The surface we want to cover belongs to a DUF2958 domain-containing protein from Verrucomicrobiaceae. It is a mixed patch of strands, loops and a stretch of helix: greasy side chains through much of it, exposed backbone in places, and several acidic residues.

Target sequence: MPLIPEHLRRELVLNYRITDVAPHAEVATPDHRPEVRLFTPNANAVWLLTELNPDTNVAFGLGDLGVGSPELGYIDLDELEALAAVEGFEIEVDLEFDTMRRLSEWAERARVAGRIEDW

The binder is a nanobody, a single antibody domain that reaches its target mainly through three loops, CDR1 to CDR3.

Starting binder sequence: QVQLQESGGGLVQAGGSLKLSCTASGLISSIYQMGWFRQIARKKREFVASIVIADGRTNYLDSVKGRFIISRDDAKNTLYLQMNSLKPEDTAVYYCAALTFYYESGYQRAKLYWGQGTQVTVSS

Structure prediction before any mutation:
Amino acid sequence: MPLIPEHLRRELVLNYRITDVAPHAEVATPDHRPEVRLFTPNANAVWLLTELNPDTNVAFGLGDLGVGSPELGYIDLDELEALAAVEGFEIEVDLEFDTMRRLSEWAERARVAGRIEDW
Amino acid sequence: QVQLQESGGGLVQAGGSLKLSCTASGLISSIYQMGWFRQIARKKREFVASIVIADGRTNYLDSVKGRFIISRDDAKNTLYLQMNSLKPEDTAVYYCAALTFYYESGYQRAKLYWGQGTQVTVSS
Repeated sequence: MPLIPEHLRRELVLNYRITDVAPHAEVATPDHRPEVRLFTPNANAVWLLTELNPDTNVAFGLGDLGVGSPELGYIDLDELEALAAVEGFEIEVDLEFDTMRRLSEWAERARVAGRIEDW
Repeated sequence: QVQLQESGGGLVQAGGSLKLSCTASGLISSIYQMGWFRQIARKKREFVASIVIADGRTNYLDSVKGRFIISRDDAKNTLYLQMNSLKPEDTAVYYCAALTFYYESGYQRAKLYWGQGTQVTVSS
């Protein structure tokens, strides 16, 4: 069962493709808005995702693993999907998440606060 | 890498009690949540109980609430499951699990580690 609904997955893949072609079009790397928020309802982890490589199932975004050090980075969705399949260690998608803020703005605010805050 | 070693399983009569232990070693600072699962022959591994390391929040399978108590000893890096009022239906191999979150080479890793299991047998 897929963790990320197909319509949201398509948004992430579109953003990945835009980023992938930026060097060939001689444009700056895009600063996308996060399209997906994942969280652990029984713990303190949050991921804000902007891109997904459909060939590798590797996403990019801002992760807050609940240890006071939110960081931009790559997230292997195969790992998260395998974990989400195990009862008791749930990861959920926030179906109401929508933001006008760019990933870089989210990252800076999280760095100052030591965690991803609702904005 | 995290290694988990269960102990404390055995044979017990219905209505009795047993306390399981799980000692964690390796990259234990990356452990965020631990839990107990059980597997009855030819069935899927079933969630029993979990505890969030940072704040101590617990969750339990409905059928064990009030009978089983999950706890941990931070100094020993050891997870416990106190099993009371045991029933023959609790007979299973019990597995310790550790959910780890950590950063590695630009990746945000999430991995679930398992122990090798300890047998609990409850006789009627």

Numbering simply runs along each chain, not by an antibody scheme. Everything here, structures and effects on binding alike, is a reasonable guess from computation; nothing has been measured.

In the starting model, CDR3 does most of the work. The binder's Phe101 sits against the target's Ala45, Trp47, Leu65 and Leu83, while Leu99 and Leu112 meet Leu83 and Phe89. Arg109 forms salt bridges with Asp76 and Glu79. CDR1 contributes Tyr32 near Ala43, and CDR2 contributes Arg57, hydrogen-bonded to Asn44. Each trial below changes the incumbent, the best design so far.

Trial 1. Here Y103W is examined, in CDR3. The old Tyr103 packs against the target's Leu65 and Glu71. Binding to the target is predicted to be enhanced by it, so the edit is carried forward. Trp103 now lies against Glu71 and Gly73, giving up Leu65. A plausible reason is the larger flat aromatic surface that tryptophan offers.

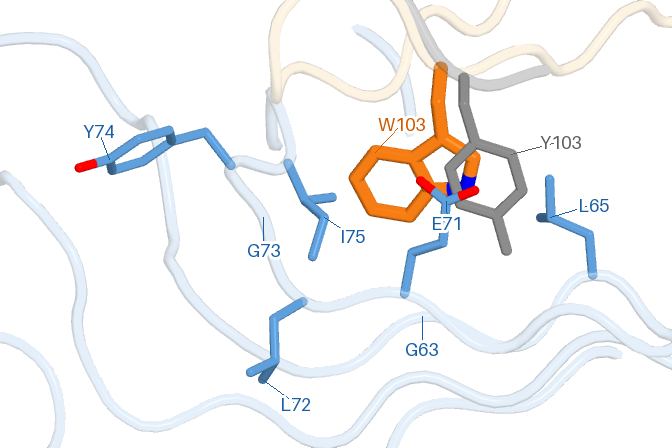
Y103W beside the target's Leu65, Glu71 and Gly73, with the old side chain in gray, the new one in orange and target residues in blue. Throughout, dashed lines are the polar contacts of just the one model drawn; the text goes by what most predictions agree on, which may be fewer bonds.

Trial 2. Change: Y32H + S50A + F101V + L112T. In the incumbent, Tyr32 packs on Ala43 and Ala45 and hydrogen-bonds to the backbone of Asn44 and Ala45. Ser50 just grazes Gly88, Phe101 covers Trp47, Leu65 and Leu83, and Leu112 rests on Val86 and Phe89. Effect on the binder's hold on the target: much looser, by prediction, and the incumbent stays. His32 and Thr112 make only marginal contact, Val101 keeps just Leu65, and Ala50 has no steady partner. The framework residue Phe37 also loses Val86 and Phe89. Lost nonpolar contact probably matters, but four edits together can't be ranked.

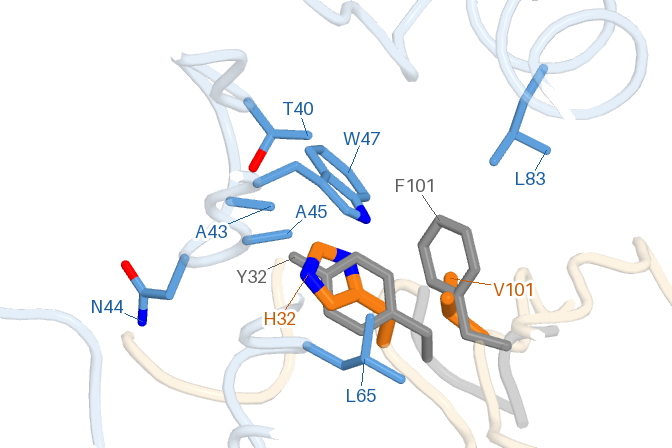
Y32H and F101V, shown with the target's Ala43, Asn44, Ala45, Trp47, Leu65 and Leu83.

Trial 3. The edit is D55Y + N59Y + L99W + L112W. In CDR2, Asp55 hydrogen-bonds to Asn44, and Asn59 packs on Asn42 and hydrogen-bonds to its backbone. In CDR3, Leu99 packs on Leu83 and Phe89, and Leu112 on Val86 and Phe89. Following this edit, the binder is predicted to bind the target far more weakly; the incumbent stays. Yet Tyr55 gains packing on Asn42, Ala43 and Asn44, and Trp99 keeps both its partners. Trp112 swaps Phe89 for Leu83, while Phe37 and Ala97 lose Phe89. Perhaps two bulky tryptophans crowd this region, but the contacts don't settle it, nor do they isolate a culprit.

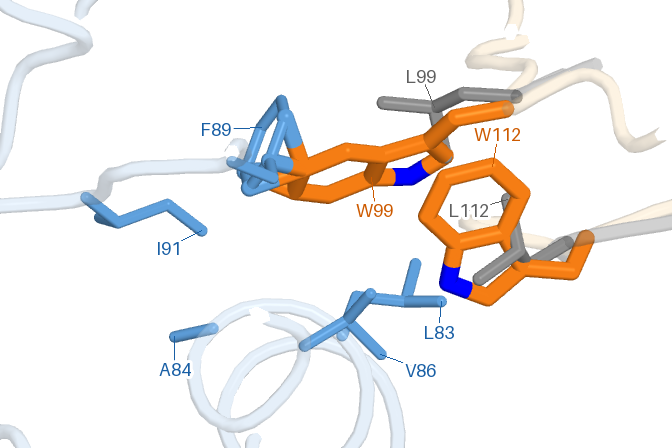
L99W and L112W near the target's Leu83, Val86 and Phe89.

Trial 4. Here R57W + Y107S + R109M + L112I is examined. Arg57 packs on Asn42 and Ala43 and hydrogen-bonds to the backbone of Ala43. Tyr107 packs on Tyr74, Arg109 holds a salt bridge with Glu79, and Leu112 sits on Val86 and Phe89. Binding to the target is predicted to be greatly diminished by it, and the incumbent stays. Trp57 only brushes Asn42. Ser107 still meets Tyr74, and Ile112 keeps its partners and adds Leu83. Met109 packs on Asp76 and Glu79 but, being uncharged, cannot form the salt bridge. That loss is a reasonable suspect, not an isolated cause.

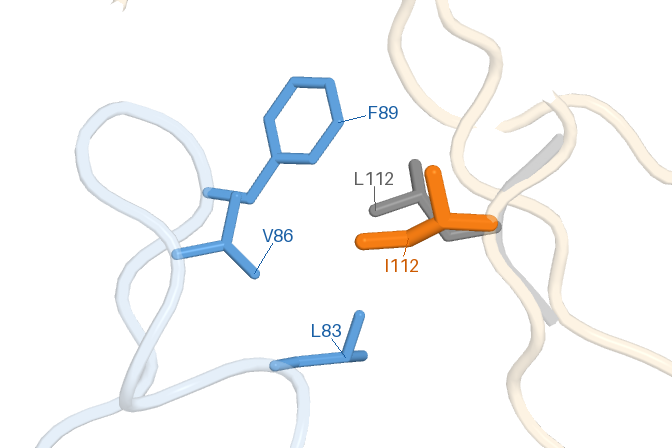
L112I against the target's Leu83, Val86 and Phe89.

Trial 5. Change: F101H. Phe101 again starts out packed on Trp47, Leu65 and Leu83. Effect on the binder's hold on the target: neither tighter nor looser, as modelled, so the incumbent stays. His101 keeps Trp47 and Leu65 but drops Leu83. It is still a flat aromatic ring, which may be why the exchange costs so little.

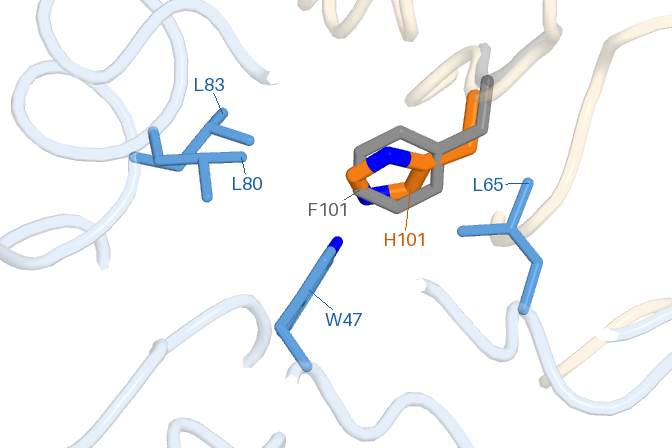
F101H with the target's Trp47, Leu65 and Leu83.

Trial 6. The edit is Y107Q, at a CDR3 residue that packs on the target's Tyr74. Following Y107Q, this binder is predicted to bind the target about as strongly as before, and the incumbent is kept. Gln107 also packs on Tyr74. The aromatic ring seems dispensable here, presumably because glutamine is long enough to preserve that contact.

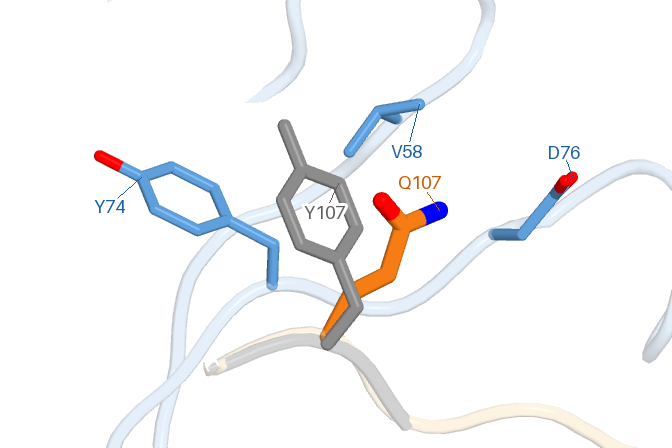
Y107Q beside the target's Tyr74, with Val58 and Asp76 nearby.

Trial 7. Here Y32F is examined, which removes a single hydroxyl group. Tyr32 packs on Ala43 and Ala45, with hydrogen bonds to the backbone of Asn44 and Ala45. Binding to the target is predicted to be enhanced by it, and Phe32 joins the incumbent. The ring now packs on Ala43, Asn44 and Ala45, without those hydrogen bonds. Elsewhere, Trp103 gains a hydrogen bond to Glu71 and Asp55 loses one to Asn44. One inference is that a fully nonpolar ring suits this spot better than a ring carrying a polar group.

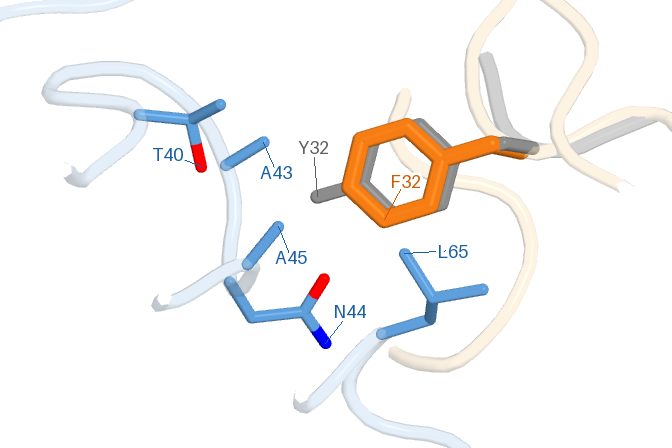
Y32F over the target's Ala43, Asn44 and Ala45.

Trial 8. Change: F32A + G35D + V52D + L112F. Phe32 has the contacts just described, and Gly35 lies at the margin of Phe89. Val52 packs on Ala43, and Leu112 on Leu83, Val86 and Phe89. Effect on the binder's hold on the target: much looser, as computed, and the incumbent stays. Ala32 has only faint contact with Leu65 and Val67, and Asp35 has no steady partner. Asp52 trades its packing for a hydrogen bond to Asn44, while Phe112 keeps all three of its partners. Gln33 also loses its hold on Gly88 and Phe89. Losing the ring and adding two negative charges are both likely burdens, but their shares are unknown.

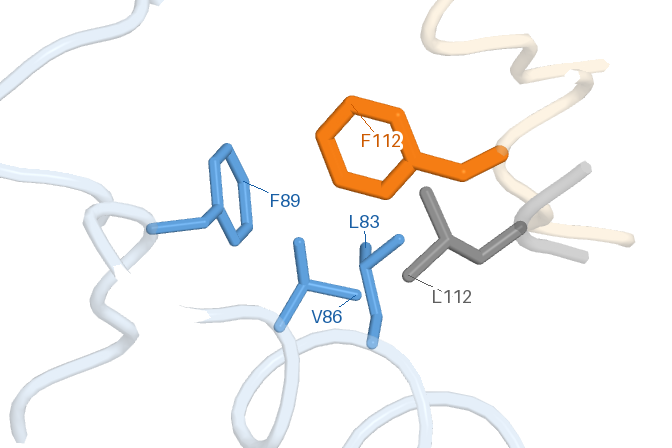
L112F and the target's Leu83, Val86 and Phe89.

Trial 9. The edit is A54S + R57L + G106I + Q108L. Ala54 lies at the edge of Asn44 and Gly66. Arg57 packs on Ala43 and hydrogen-bonds to its backbone. Gly106 pairs backbone to backbone with Tyr74, and so does Gln108, whose side chain also hydrogen-bonds to Trp47 and packs on Trp47 and Ile75. Following this edit, the binder is predicted to bind the target more strongly, and all four changes are carried forward. Ser54 hydrogen-bonds to Asn44 and to the backbone of Gly66. Ile106 adds side-chain packing on Tyr74, and Leu108 keeps its packing and backbone pairing. Leu57 makes only slight contact. Added nonpolar surface and the new serine bonds may both help; the trial cannot divide the credit.

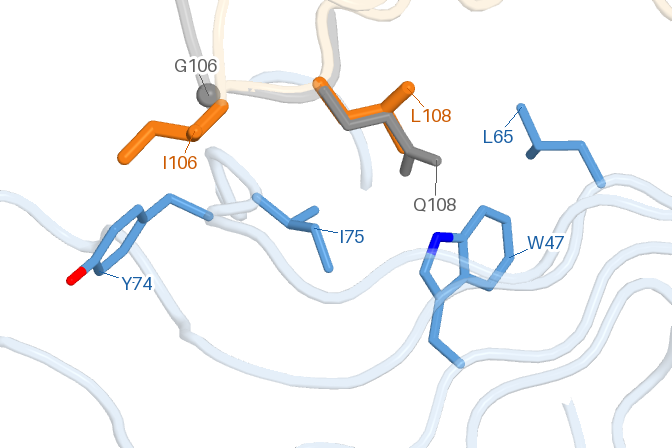
Q108L and G106I alongside the target's Trp47, Tyr74 and Ile75.

Trial 10. Here L57T is examined. Leu57 has only light contact with Asn42 and Ala43. Binding to the target is predicted to be essentially unaffected by it, and the incumbent stays. Thr57 grazes Asn42 alone. With so little contact either way, there is probably little to lose.

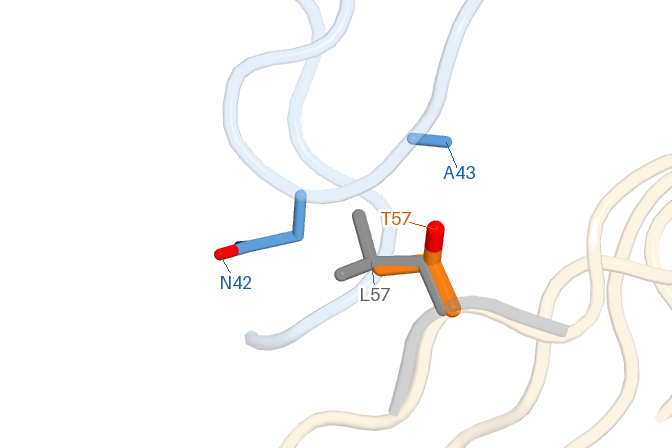
L57T near the target's Asn42 and Ala43.

Trial 11. Change: L99A. Leu99 packs on the target's Leu83 and Phe89. Effect on the binder's hold on the target: neither tighter nor looser, by prediction, so leucine stays. The smaller Ala99 still reaches both residues. Around it, Lys111 gains a salt bridge with Glu79, while Leu112 loses Leu83 and Phe32 loses Asn44. Such gains and losses may roughly cancel.

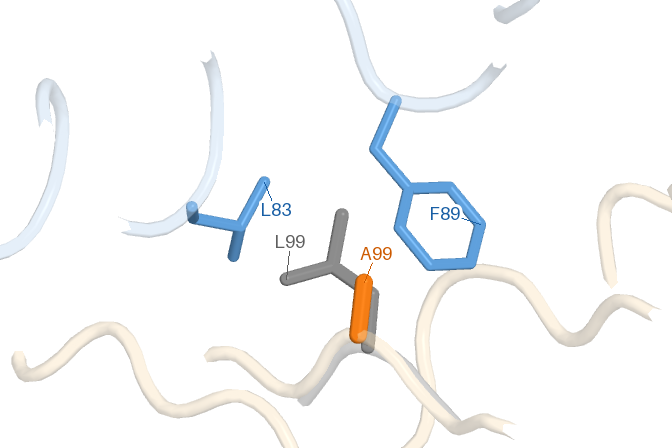
L99A with the target's Leu83 and Phe89.

Trial 12. The edit is F32L. In the incumbent, Phe32 packs on Ala43, Asn44, Ala45 and Leu65. Following F32L, this binder is predicted to bind the target more weakly, and phenylalanine is retained. Leu32 packs on Leu65 only. Both side chains are nonpolar, so the likely difference is the broad aromatic ring.

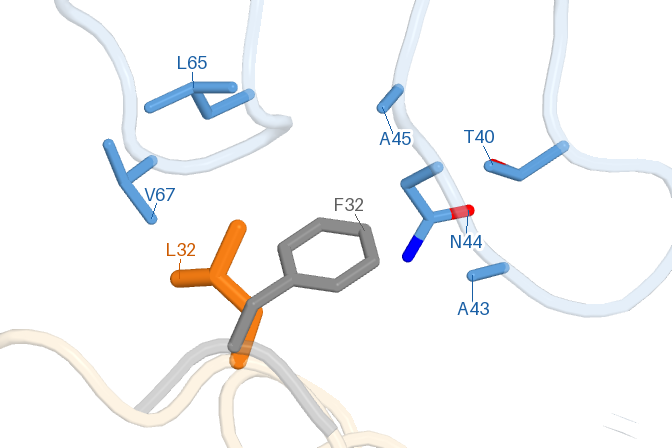
F32L among the target's Ala43, Asn44, Ala45 and Leu65.

Trial 13. Here I106L is examined. Ile106 packs on Tyr74 and pairs with it backbone to backbone. Binding to the target is predicted to be much the same with it, and the incumbent stays. Leu106 makes the same contacts, as might be expected of a side chain so similar in size and greasiness.

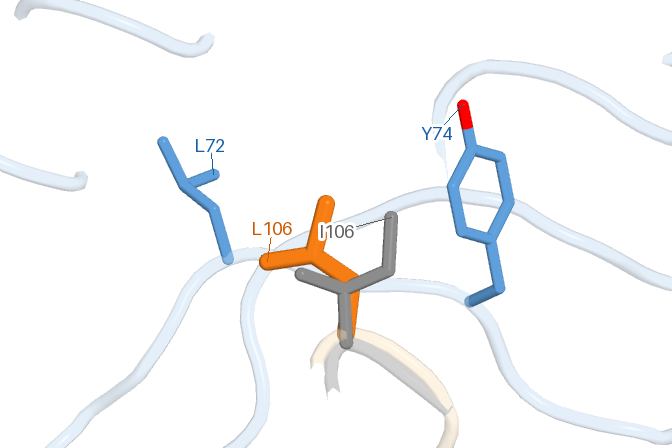
I106L facing the target's Tyr74, with Leu72 nearby.

Trial 14. Change: I106K, at the same position, with the same Tyr74 contacts at the outset. Effect on the binder's hold on the target: neither tighter nor looser, as modelled, and isoleucine stays. Lys106 keeps both the packing and the backbone pairing. Its long carbon chain can presumably stand in for isoleucine, and the charge appears to be tolerated.

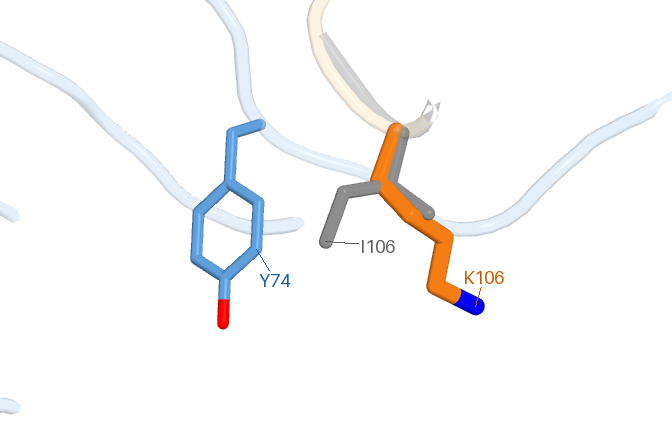
I106K and the target's Tyr74.

Trial 15. The edit is W103L. Trp103 packs on Glu71 and Gly73 and hydrogen-bonds to Glu71. Following W103L, this binder is predicted to bind the target more weakly, and the incumbent keeps its tryptophan. Leu103 packs on Glu71 alone. Leu108 picks up Glu71 and Gly73 but gives up Trp47, and Asp55 loses its bond to Asn44. Leucine is smaller and cannot hydrogen-bond through its side chain, which probably explains much of the loss.

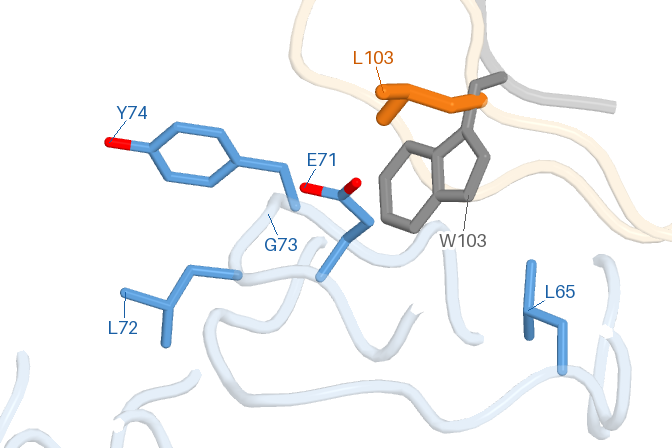
W103L near the target's Glu71 and Gly73.

The overall best is therefore the incumbent from trial 9, carrying Y103W + Y32F + A54S + R57L + G106I + Q108L. It is predicted to bind far more strongly than the starting design.

Final binder sequence: QVQLQESGGGLVQAGGSLKLSCTASGLISSIFQMGWFRQIARKKREFVASIVISDGLTNYLDSVKGRFIISRDDAKNTLYLQMNSLKPEDTAVYYCAALTFYWESIYLRAKLYWGQGTQVTVSS

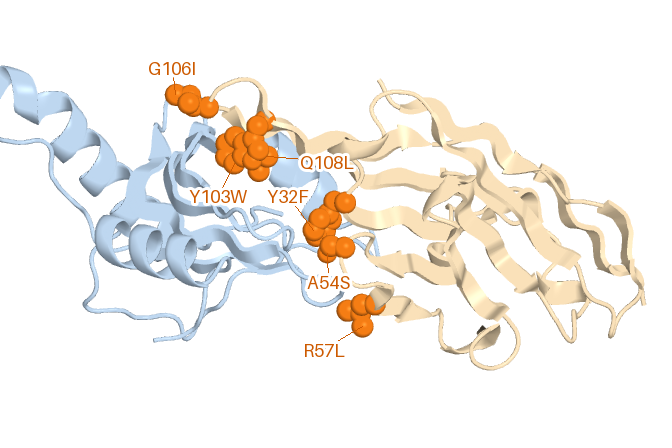
The whole final complex, with the target in pale blue, the binder in pale orange, and side chains that differ from the start as orange spheres.

So what does this target want from a binder? The predictions favor a broad, nonpolar aromatic at position 32, over the target's Ala43, Asn44, Ala45 and Leu65. Phenylalanine does better than tyrosine or leucine there, and histidine and alanine appear only in groups that fail. At 103 they favor tryptophan, beside Glu71 and Gly73, over both tyrosine and leucine.

Position 101 needs contact with Trp47 and Leu65; phenylalanine and histidine serve about equally, while valine is seen only in a losing group. Position 106 accepts isoleucine, leucine or lysine against Tyr74. Position 107 takes tyrosine or glutamine, position 99 leucine or alanine, and position 57 leucine or threonine, so these are places to spend changes on other needs.

Some advice is less certain. Ser54 and Leu108 arrive in a winning group, so they are worth keeping without being proven individually. Leu112 is best left alone: threonine, tryptophan, isoleucine and phenylalanine all appear there only in losing groups. Keeping Arg109 opposite Glu79 also looks prudent, since its one replacement, methionine, comes in a losing group too.

As for what to avoid, the predictions caution against trimming the aromatics at 32 and 103, and, more tentatively, against placing acids at 35 and 52 or tryptophans at 99 and 112.